# Shaping a minibinder against a recombinase-family protein

The target is a resolvase/invertase-type recombinase catalytic domain-containing protein: MVIAGTKNRVAFYCRVNHRDRDYTQYLDAVMRRLEEEYGKQEWDLQIFFEEASGADPDRKEFNRLKVEIASRKIDVVVTMKAATIARDWRQFIEFMLVCSKKNVKVVCTDRIEDAQSIFERIQQFAENYFEGSGNTCR

The starting design is a 92-residue minibinder: NFLVFNGFDPDDLDNFEKSAEKIIKLFGLDKIDYKKLSTSPEDKKIVFDYLFKQYKKVKKEVKSKKELKELKKMYEFMKLLFEAVFLKKAKQ

Folding the sequences together gives this model.
């Protein structure tokens, strides 16, 4: 049982193309990823699971997740990959901006396609371009 | 035909960067020295007002509804990039 009011509120967002695969098969990877990042502790885990296109801006569970984040009810978002969040650059950047503004950590179980690292590269690219005027690197 | 809207591929960030650069140049945003700007509301307003001004200039030359829809996507994308930069600066 998860105790309300702790700073351990986790949203597991899982989006699939086919409903014949569900989120339960990923729970071990999610729990291992959380333990790697934060150590062992008790989690208040909420599941946001849907069959939807990653480009669809009207995803019900994704929109519900955004509402929970805006309401400061989430401390950590876990997904499998960055592309799970969105298959559209605008939707991806917008989501990462909201999480960062609300101090919500985003972690991916896939270490290569890590959403936070990708977002940080986007920020660095834009900062270098707008502030460097090309003279620092070429 | 901008690659930034052709899907999400985190392994192809070079293609993302090339596409973003084309949009930056389209709006003439590469000709501004942003080094003096702070994260203050006034400086943010300067940047977003300038972006909107540049968008309107390009919009006047657009001849089709399809091109206009694409231009609006580019404008919204640039707003997000500036927001991402200002967020990074504020956290330094």
């Amino acid at each position: 049982m998860v105790i309300a009011g702790t700073k351990n509120r986790v949203a597991f967002y899982c989006r699939v193309n086919h409903r014949d695969r569900d989120y339960t098969q990923y729970l071990d990877a999610v729990m291992r990823r959380l333990e790697e990042e934060y150590g062992k502790q008790e989690w208040d885990l909420q599941i946001f699971f849907e069959e939807a296109s990653g480009a669809d801006p009207d995803r019900k569970e994704f929109n519900r997740l955004k509402v929970e984040i805006a309401s400061r009810k989430i401390d950590v978002v876990v997904t499998m990959k960055a592309a799970t969040i969105a298959r559209d650059w605008r939707q991806f950047i917008e989501f990462m901006l909201v999480c960062s503004k609300k101090n919500v950590k985003v972690v991916c179980t896939d270490r290569i396609e890590d959403a936070q690292s990708i977002f940080e590269r986007i920020q660095q690219f834009a900062e270098n371009y707008f502030e460097g005027s090309g003279n620092t690197c070429r | 035909n901008f690659l930034v809207f052709n899907g999400f591929d985190p392994d192809d960030l070079d293609n993302f960067e090339k596409s973003a650069e084309k949009i930056i140049k389209l709006f003439g945003l590469d000709k501004i020295d942003y080094k003096k700007l702070s994260t203050s509301p006034e400086d943010k307003k300067i940047v977003f007002d300038y972006l909107f001004k540049q968008y309107k200039k390009v919009k006047k030359e657009v001849k089709s509804k399809k091109e206009l829809k694409e231009l609006k996507k580019m404008y919204e994308f640039m707003k997000l990039l500036f927001e991402a930069v200002f967020l990074k600066k504020a956290k330094q």

The site is mostly helical. One stretch of the target presents Trp89, Arg90, Ile93, Leu97 and Lys101, while another runs from Ile118 to Glu131 and includes the aromatic Phe125, Tyr129 and Phe130. The binder meets them with helices 1 and 3 and nearby loops. All structures here are computed, and every verdict on binding is a prediction from the modelled interface, not a measurement.

## 1. Ala20Tyr

Ala20, in binder helix 1, touches target Phe125, so what happens if it grows into a tyrosine? The variant is expected to be a weaker binder. The ring reaches target Phe125, Ala126 and Tyr129, but binder Ile24 and Asp30 lose contact with Tyr129, suggesting that the added bulk displaces its neighbours.

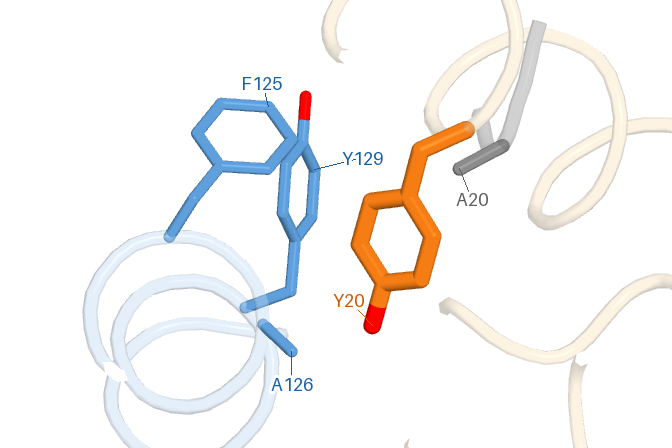
Ala20Tyr beside target Phe125, Ala126 and Tyr129, with the old side chain gray, the new one orange and target residues blue. Throughout, dashed lines are the polar contacts of just the one model drawn; a bond that most other predictions lack is treated as absent in the text.

## 2. Ala84Glu

In binder helix 3, Ala84 rests against target Phe119, and its backbone hydrogen-bonds to target Gln123. How does glutamate fare here? It is predicted to be severely damaging. No reliable bound arrangement emerges, plausibly because a long, charged side chain cannot fit this close, nonpolar spot.

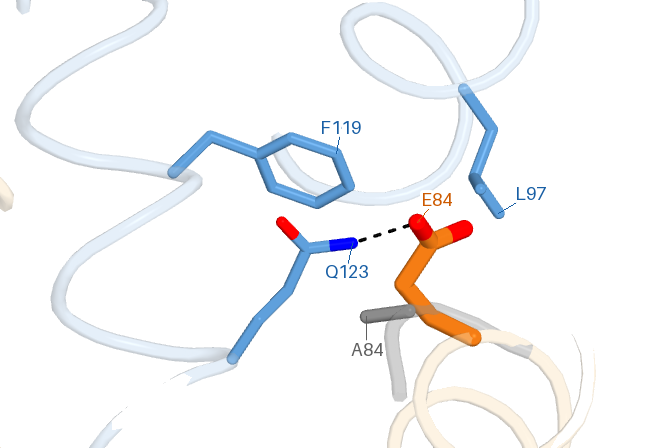
Ala84Glu with target Leu97, Phe119 and Gln123.

## 3. Tyr34Trp

Binder loop residue Tyr34 leans on target Phe130. Does tryptophan's larger ring make a difference? The change is predicted to be neutral. Trp34 keeps that contact and adds target Glu131, but the extra reach appears to be worth little.

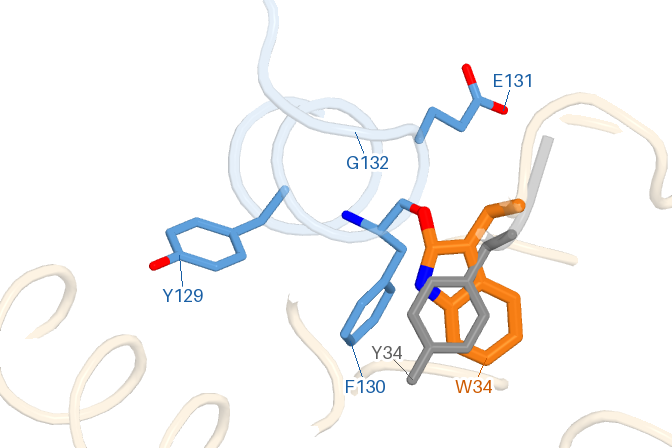
Tyr34Trp near target Tyr129, Phe130 and Glu131.

## 4. Leu81Met

What if Leu81, which meets target Ala126 from binder helix 3, becomes a more flexible methionine? The modelled interface holds about level. Met81 also reaches target Ile122 and Phe125, while binder Ala84 loses target Phe119, so gains and losses may cancel.

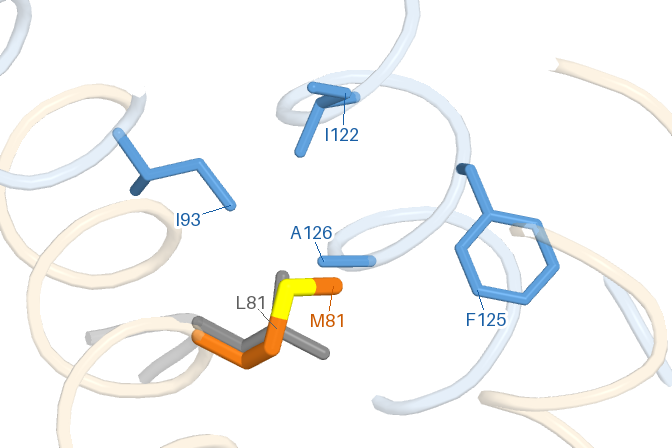
Leu81Met among target Ile93, Ile122, Phe125 and Ala126.

## 5. Phe8Thr, Phe16Tyr and Asp30Val

Binder loop residue Phe8 nestles among target Ala82, Ala83, Ala86, Arg87, Trp89 and Phe92. Phe16 in helix 1 touches target Trp89 and Ile122, and loop residue Asp30 touches target Tyr129. What follows when they become threonine, tyrosine and valine, respectively?

The modelled interface deteriorates. Thr8 only grazes the target and loses a backbone hydrogen bond to its Arg87. Tyr16 adds target Phe125, and the Val30 backbone hydrogen-bonds to target Tyr129. Losing the Phe8 ring may contribute, but the changes are not tested separately.

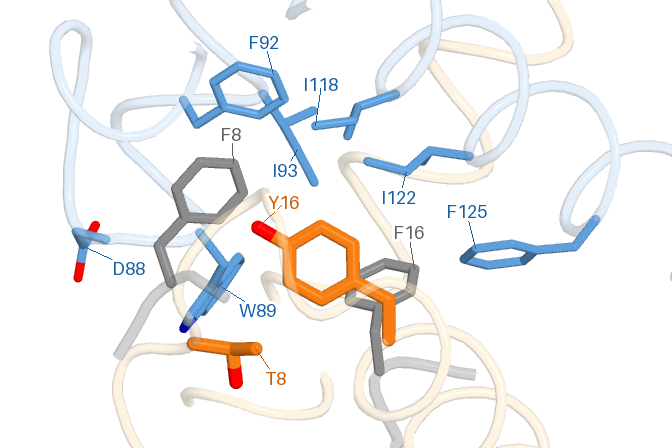
Phe8Thr and Phe16Tyr with target Trp89, Phe92, Ile122 and Phe125.

## 6. Phe77Leu

Phe77, in binder helix 3, lies against target Ile93. What does a smaller leucine do here? The variant is expected to be a stronger binder and replaces the start as the best design so far. Leu77 contacts target Arg90 instead, while binder Glu21 gains a hydrogen bond to target Tyr129 and binder Ile24 reaches target Phe125. Less bulk may let both helices settle more comfortably.

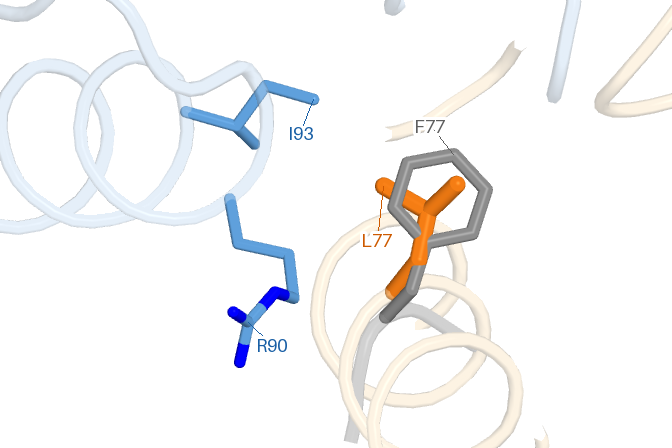
Phe77Leu beside target Arg90 and Ile93.

## 7. Val85Asn, Lys89Tyr and Lys91Leu

In binder helix 3, Val85 touches target Ala126, Glu127 and Phe130, Lys89 forms a salt bridge with target Glu131, and Lys91 hydrogen-bonds to target Ser100. How do asparagine, tyrosine and leucine compare?

Together they are predicted to be deleterious. Asn85 loses target Glu127, Tyr89 trades the salt bridge for a hydrogen bond to that same Glu127, and Leu91 scarcely reaches target Ser100. Lost polar pairings and an amide against nonpolar surface are both possible causes.

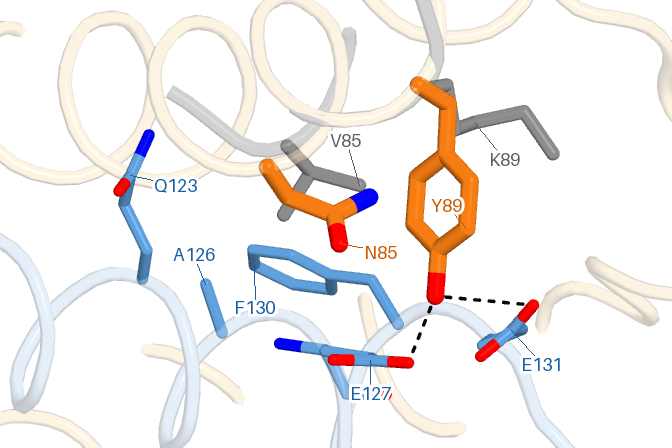
Val85Asn and Lys89Tyr with target Ala126, Glu127, Phe130 and Glu131.

## 8. Asp14Lys

In the best design so far, Asp14 of helix 1 forms a salt bridge with target Arg121. Does reversing its charge with lysine matter? The change is predicted to be tolerated, without benefit. Lys14 finds no lasting partner, so the bridge probably contributes little.

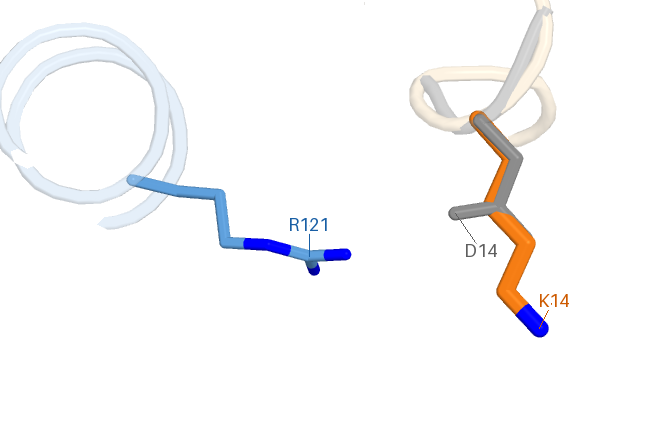
Asp14Lys near target Arg121.

## 9. Val85Tyr

Suppose Val85 in binder helix 3, still against target Ala126, Glu127 and Phe130, becomes tyrosine: what then? The modelled interface improves, and the change is carried forward with Phe77Leu. Tyr85 keeps those neighbours and also touches and hydrogen-bonds to target Glu131. A broad ring with a polar tip seems to suit this mixed aromatic and acidic patch.

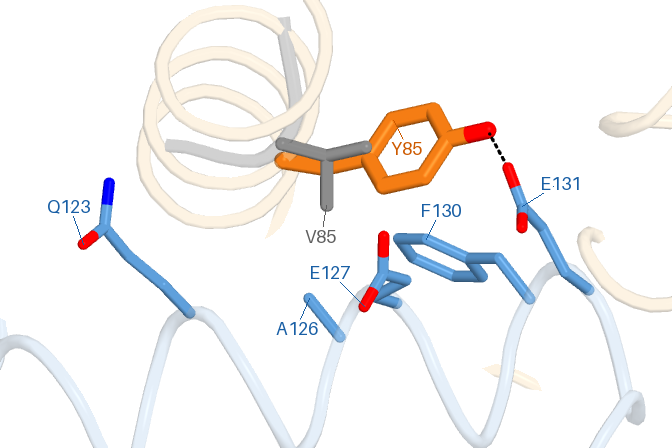
Val85Tyr with target Ala126, Glu127, Phe130 and Glu131.

## 10. Phe82Leu

Phe82, in binder helix 3, meets target Phe130. What comes of exchanging its ring for leucine? The calculation favors neither version, so Phe82 stays. Leu82 touches the same target residue, suggesting that an aliphatic side chain can do this job too.

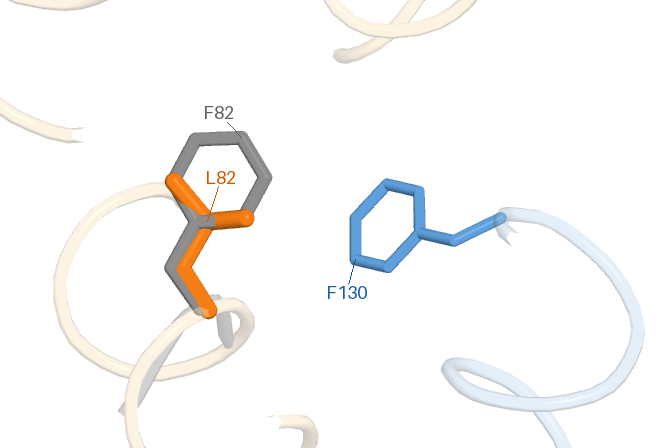
Phe82Leu beside target Phe130.

## 11. Phe16Leu, Glu17Ile and Ile24Leu

Along binder helix 1, Phe16 contacts target Trp89, Ile93 and Ile122, Glu17 pairs with target Arg121 and touches target Phe125, and Ile24 meets target Tyr129 and Phe130. What if they become leucine, isoleucine and leucine?

This variant is disfavored by the calculation. Leu16 loses target Ile93 and Ile17 cannot form the salt bridge, although Leu24 keeps its partners. Binder Leu81 also parts from target Ala126 and Phe130. Packing may loosen across both helices, though no single change can be blamed.

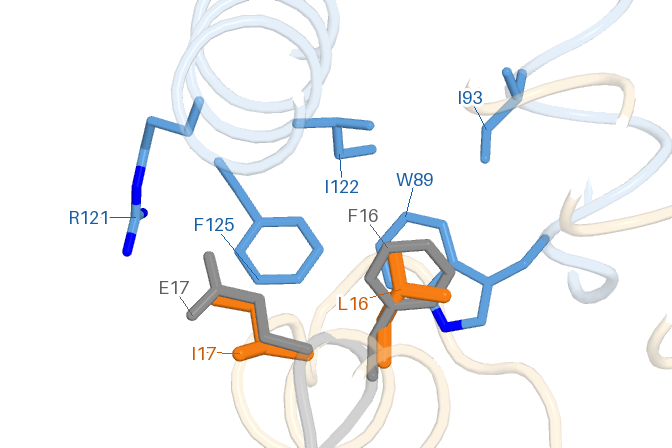
Phe16Leu and Glu17Ile with target Trp89, Ile93, Arg121, Ile122 and Phe125.

## 12. Glu17Asp, Ala20Met and Tyr34Phe

Glu17 and Ala20 of binder helix 1 both touch target Phe125, with Glu17 also bridging to target Arg121, while loop residue Tyr34 meets target Phe130. How do aspartate, methionine and phenylalanine perform in their places?

The combination is predicted to be neutral, and all those contacts persist. Methionine may bend into space at position 20 that a rigid tyrosine cannot use, though the accompanying changes could mask a cost.

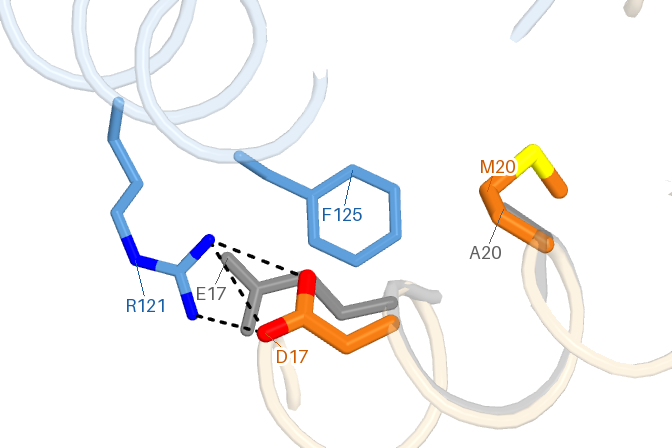
Glu17Asp and Ala20Met near target Arg121 and Phe125.

## 13. Leu87Phe

Leu87, in binder helix 3, now touches target Phe119. What is the effect of a bulkier phenylalanine? Binding is expected to stay about the same. The ring lies against target Ser100 and Lys101 instead, and binder Lys88 loses its hydrogen bond to target Gln124, apparently an even trade.

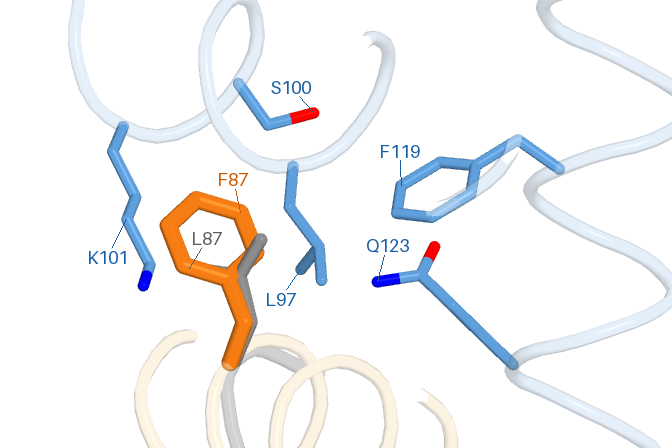
Leu87Phe with target Ser100, Lys101 and Phe119.

## 14. Glu83Asp

From binder helix 3, Glu83 touches target Leu97 and forms a salt bridge with target Lys101. Does shortening it to aspartate alter things? The modelled interface is about as good as before. Asp83 keeps the leucine contact but loses the bridge, which hints that this charge pair is dispensable.

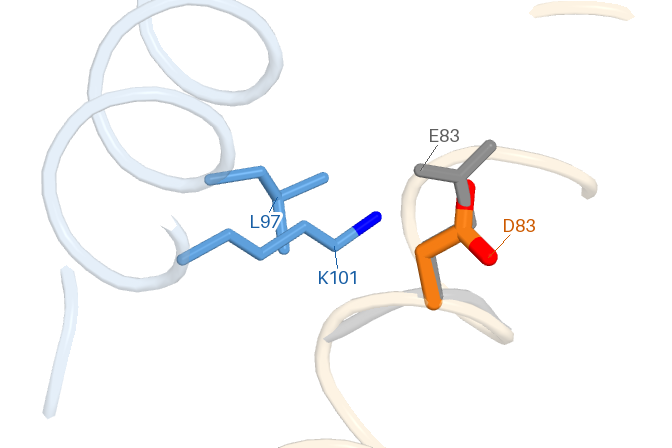
Glu83Asp beside target Leu97 and Lys101.

## 15. Phe8Glu, Phe82Leu and Leu87Ile

Binder loop residue Phe8 sits among target Ala82, Ala83, Arg87, Trp89, Phe92 and Ile118. In helix 3, Phe82 meets target Phe130 and Leu87 meets target Phe119. What do glutamate, leucine and isoleucine bring?

The set is predicted to be advantageous, and all three changes are kept. Glu8 occupies a different spot, forming a salt bridge with target Lys81 and a backbone hydrogen bond to target Glu113. Leu82 retains target Phe130, and Ile87 touches target Lys101. Phe82Leu alone is predicted to be neutral, so a rearranged loop is a plausible explanation, but no variant isolates Phe8Glu.

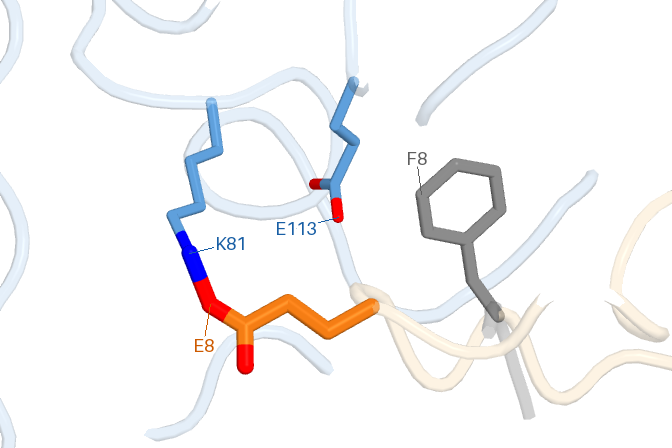
Phe8Glu near target Lys81 and Glu113, with the old binder laid onto the new pose.

## 16. Glu83Lys

What happens when Glu83 of binder helix 3, touching target Leu97 and paired with target Lys101, itself becomes lysine? The reversal is predicted to be neutral and is not kept. Lys83 loses the salt bridge but still touches the leucine. As with aspartate, charge here seems to matter little.

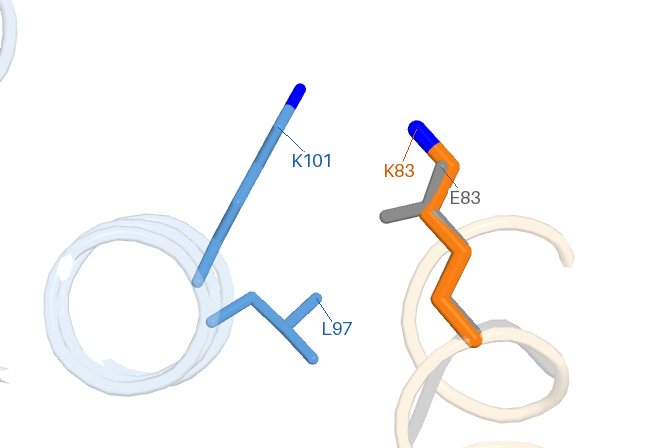
Glu83Lys beside target Leu97 and Lys101.

## The resulting design

The best design overall carries Phe8Glu, Phe77Leu, Phe82Leu, Val85Tyr and Leu87Ile: NFLVFNGEDPDDLDNFEKSAEKIIKLFGLDKIDYKKLSTSPEDKKIVFDYLFKQYKKVKKEVKSKKELKELKKMYELMKLLLEAYFIKKAKQ

It is expected to be a much stronger binder than the start, and its interface is modelled with confidence. Binder Phe5 lies against target Ala82, Ala83, Arg87, Trp89 and Phe92 and shares a backbone hydrogen bond with that arginine, much as Phe8 does in the starting design.

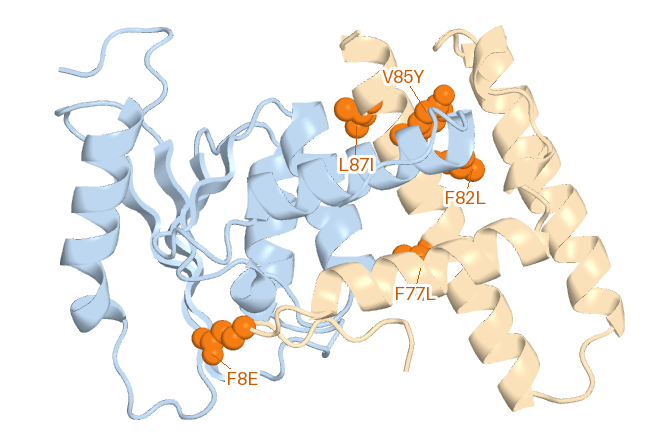
The final complex, with the target pale blue, the binder pale orange and side chains that differ from the start as orange spheres.

## What this target wants from a binder

The predictions favor nonpolar cover for target Trp89, Ile122, Phe125 and Phe130, supplied by binder Leu13, Phe16, Ile24, Leu81 and either leucine or phenylalanine at 82. In helix 3 they prefer leucine to phenylalanine at 77, alanine to glutamate at 84, and tyrosine at 85, where it reaches target Glu131. The favored binder loop places aromatic Phe5 by target Trp89 and acidic Glu8 by target Lys81, although neither is tested alone.

The salt bridges from binder positions 14 and 83 appear optional, and larger rings at 34 and 87 bring no predicted gain. The calculation disfavors the combined changes that shrink Phe16 and strip the charge from 17, or that put asparagine at 85 while removing Lys89 and Lys91. Its clearest warnings are against a bulky ring at binder position 20 and, above all, a long, charged side chain at 84.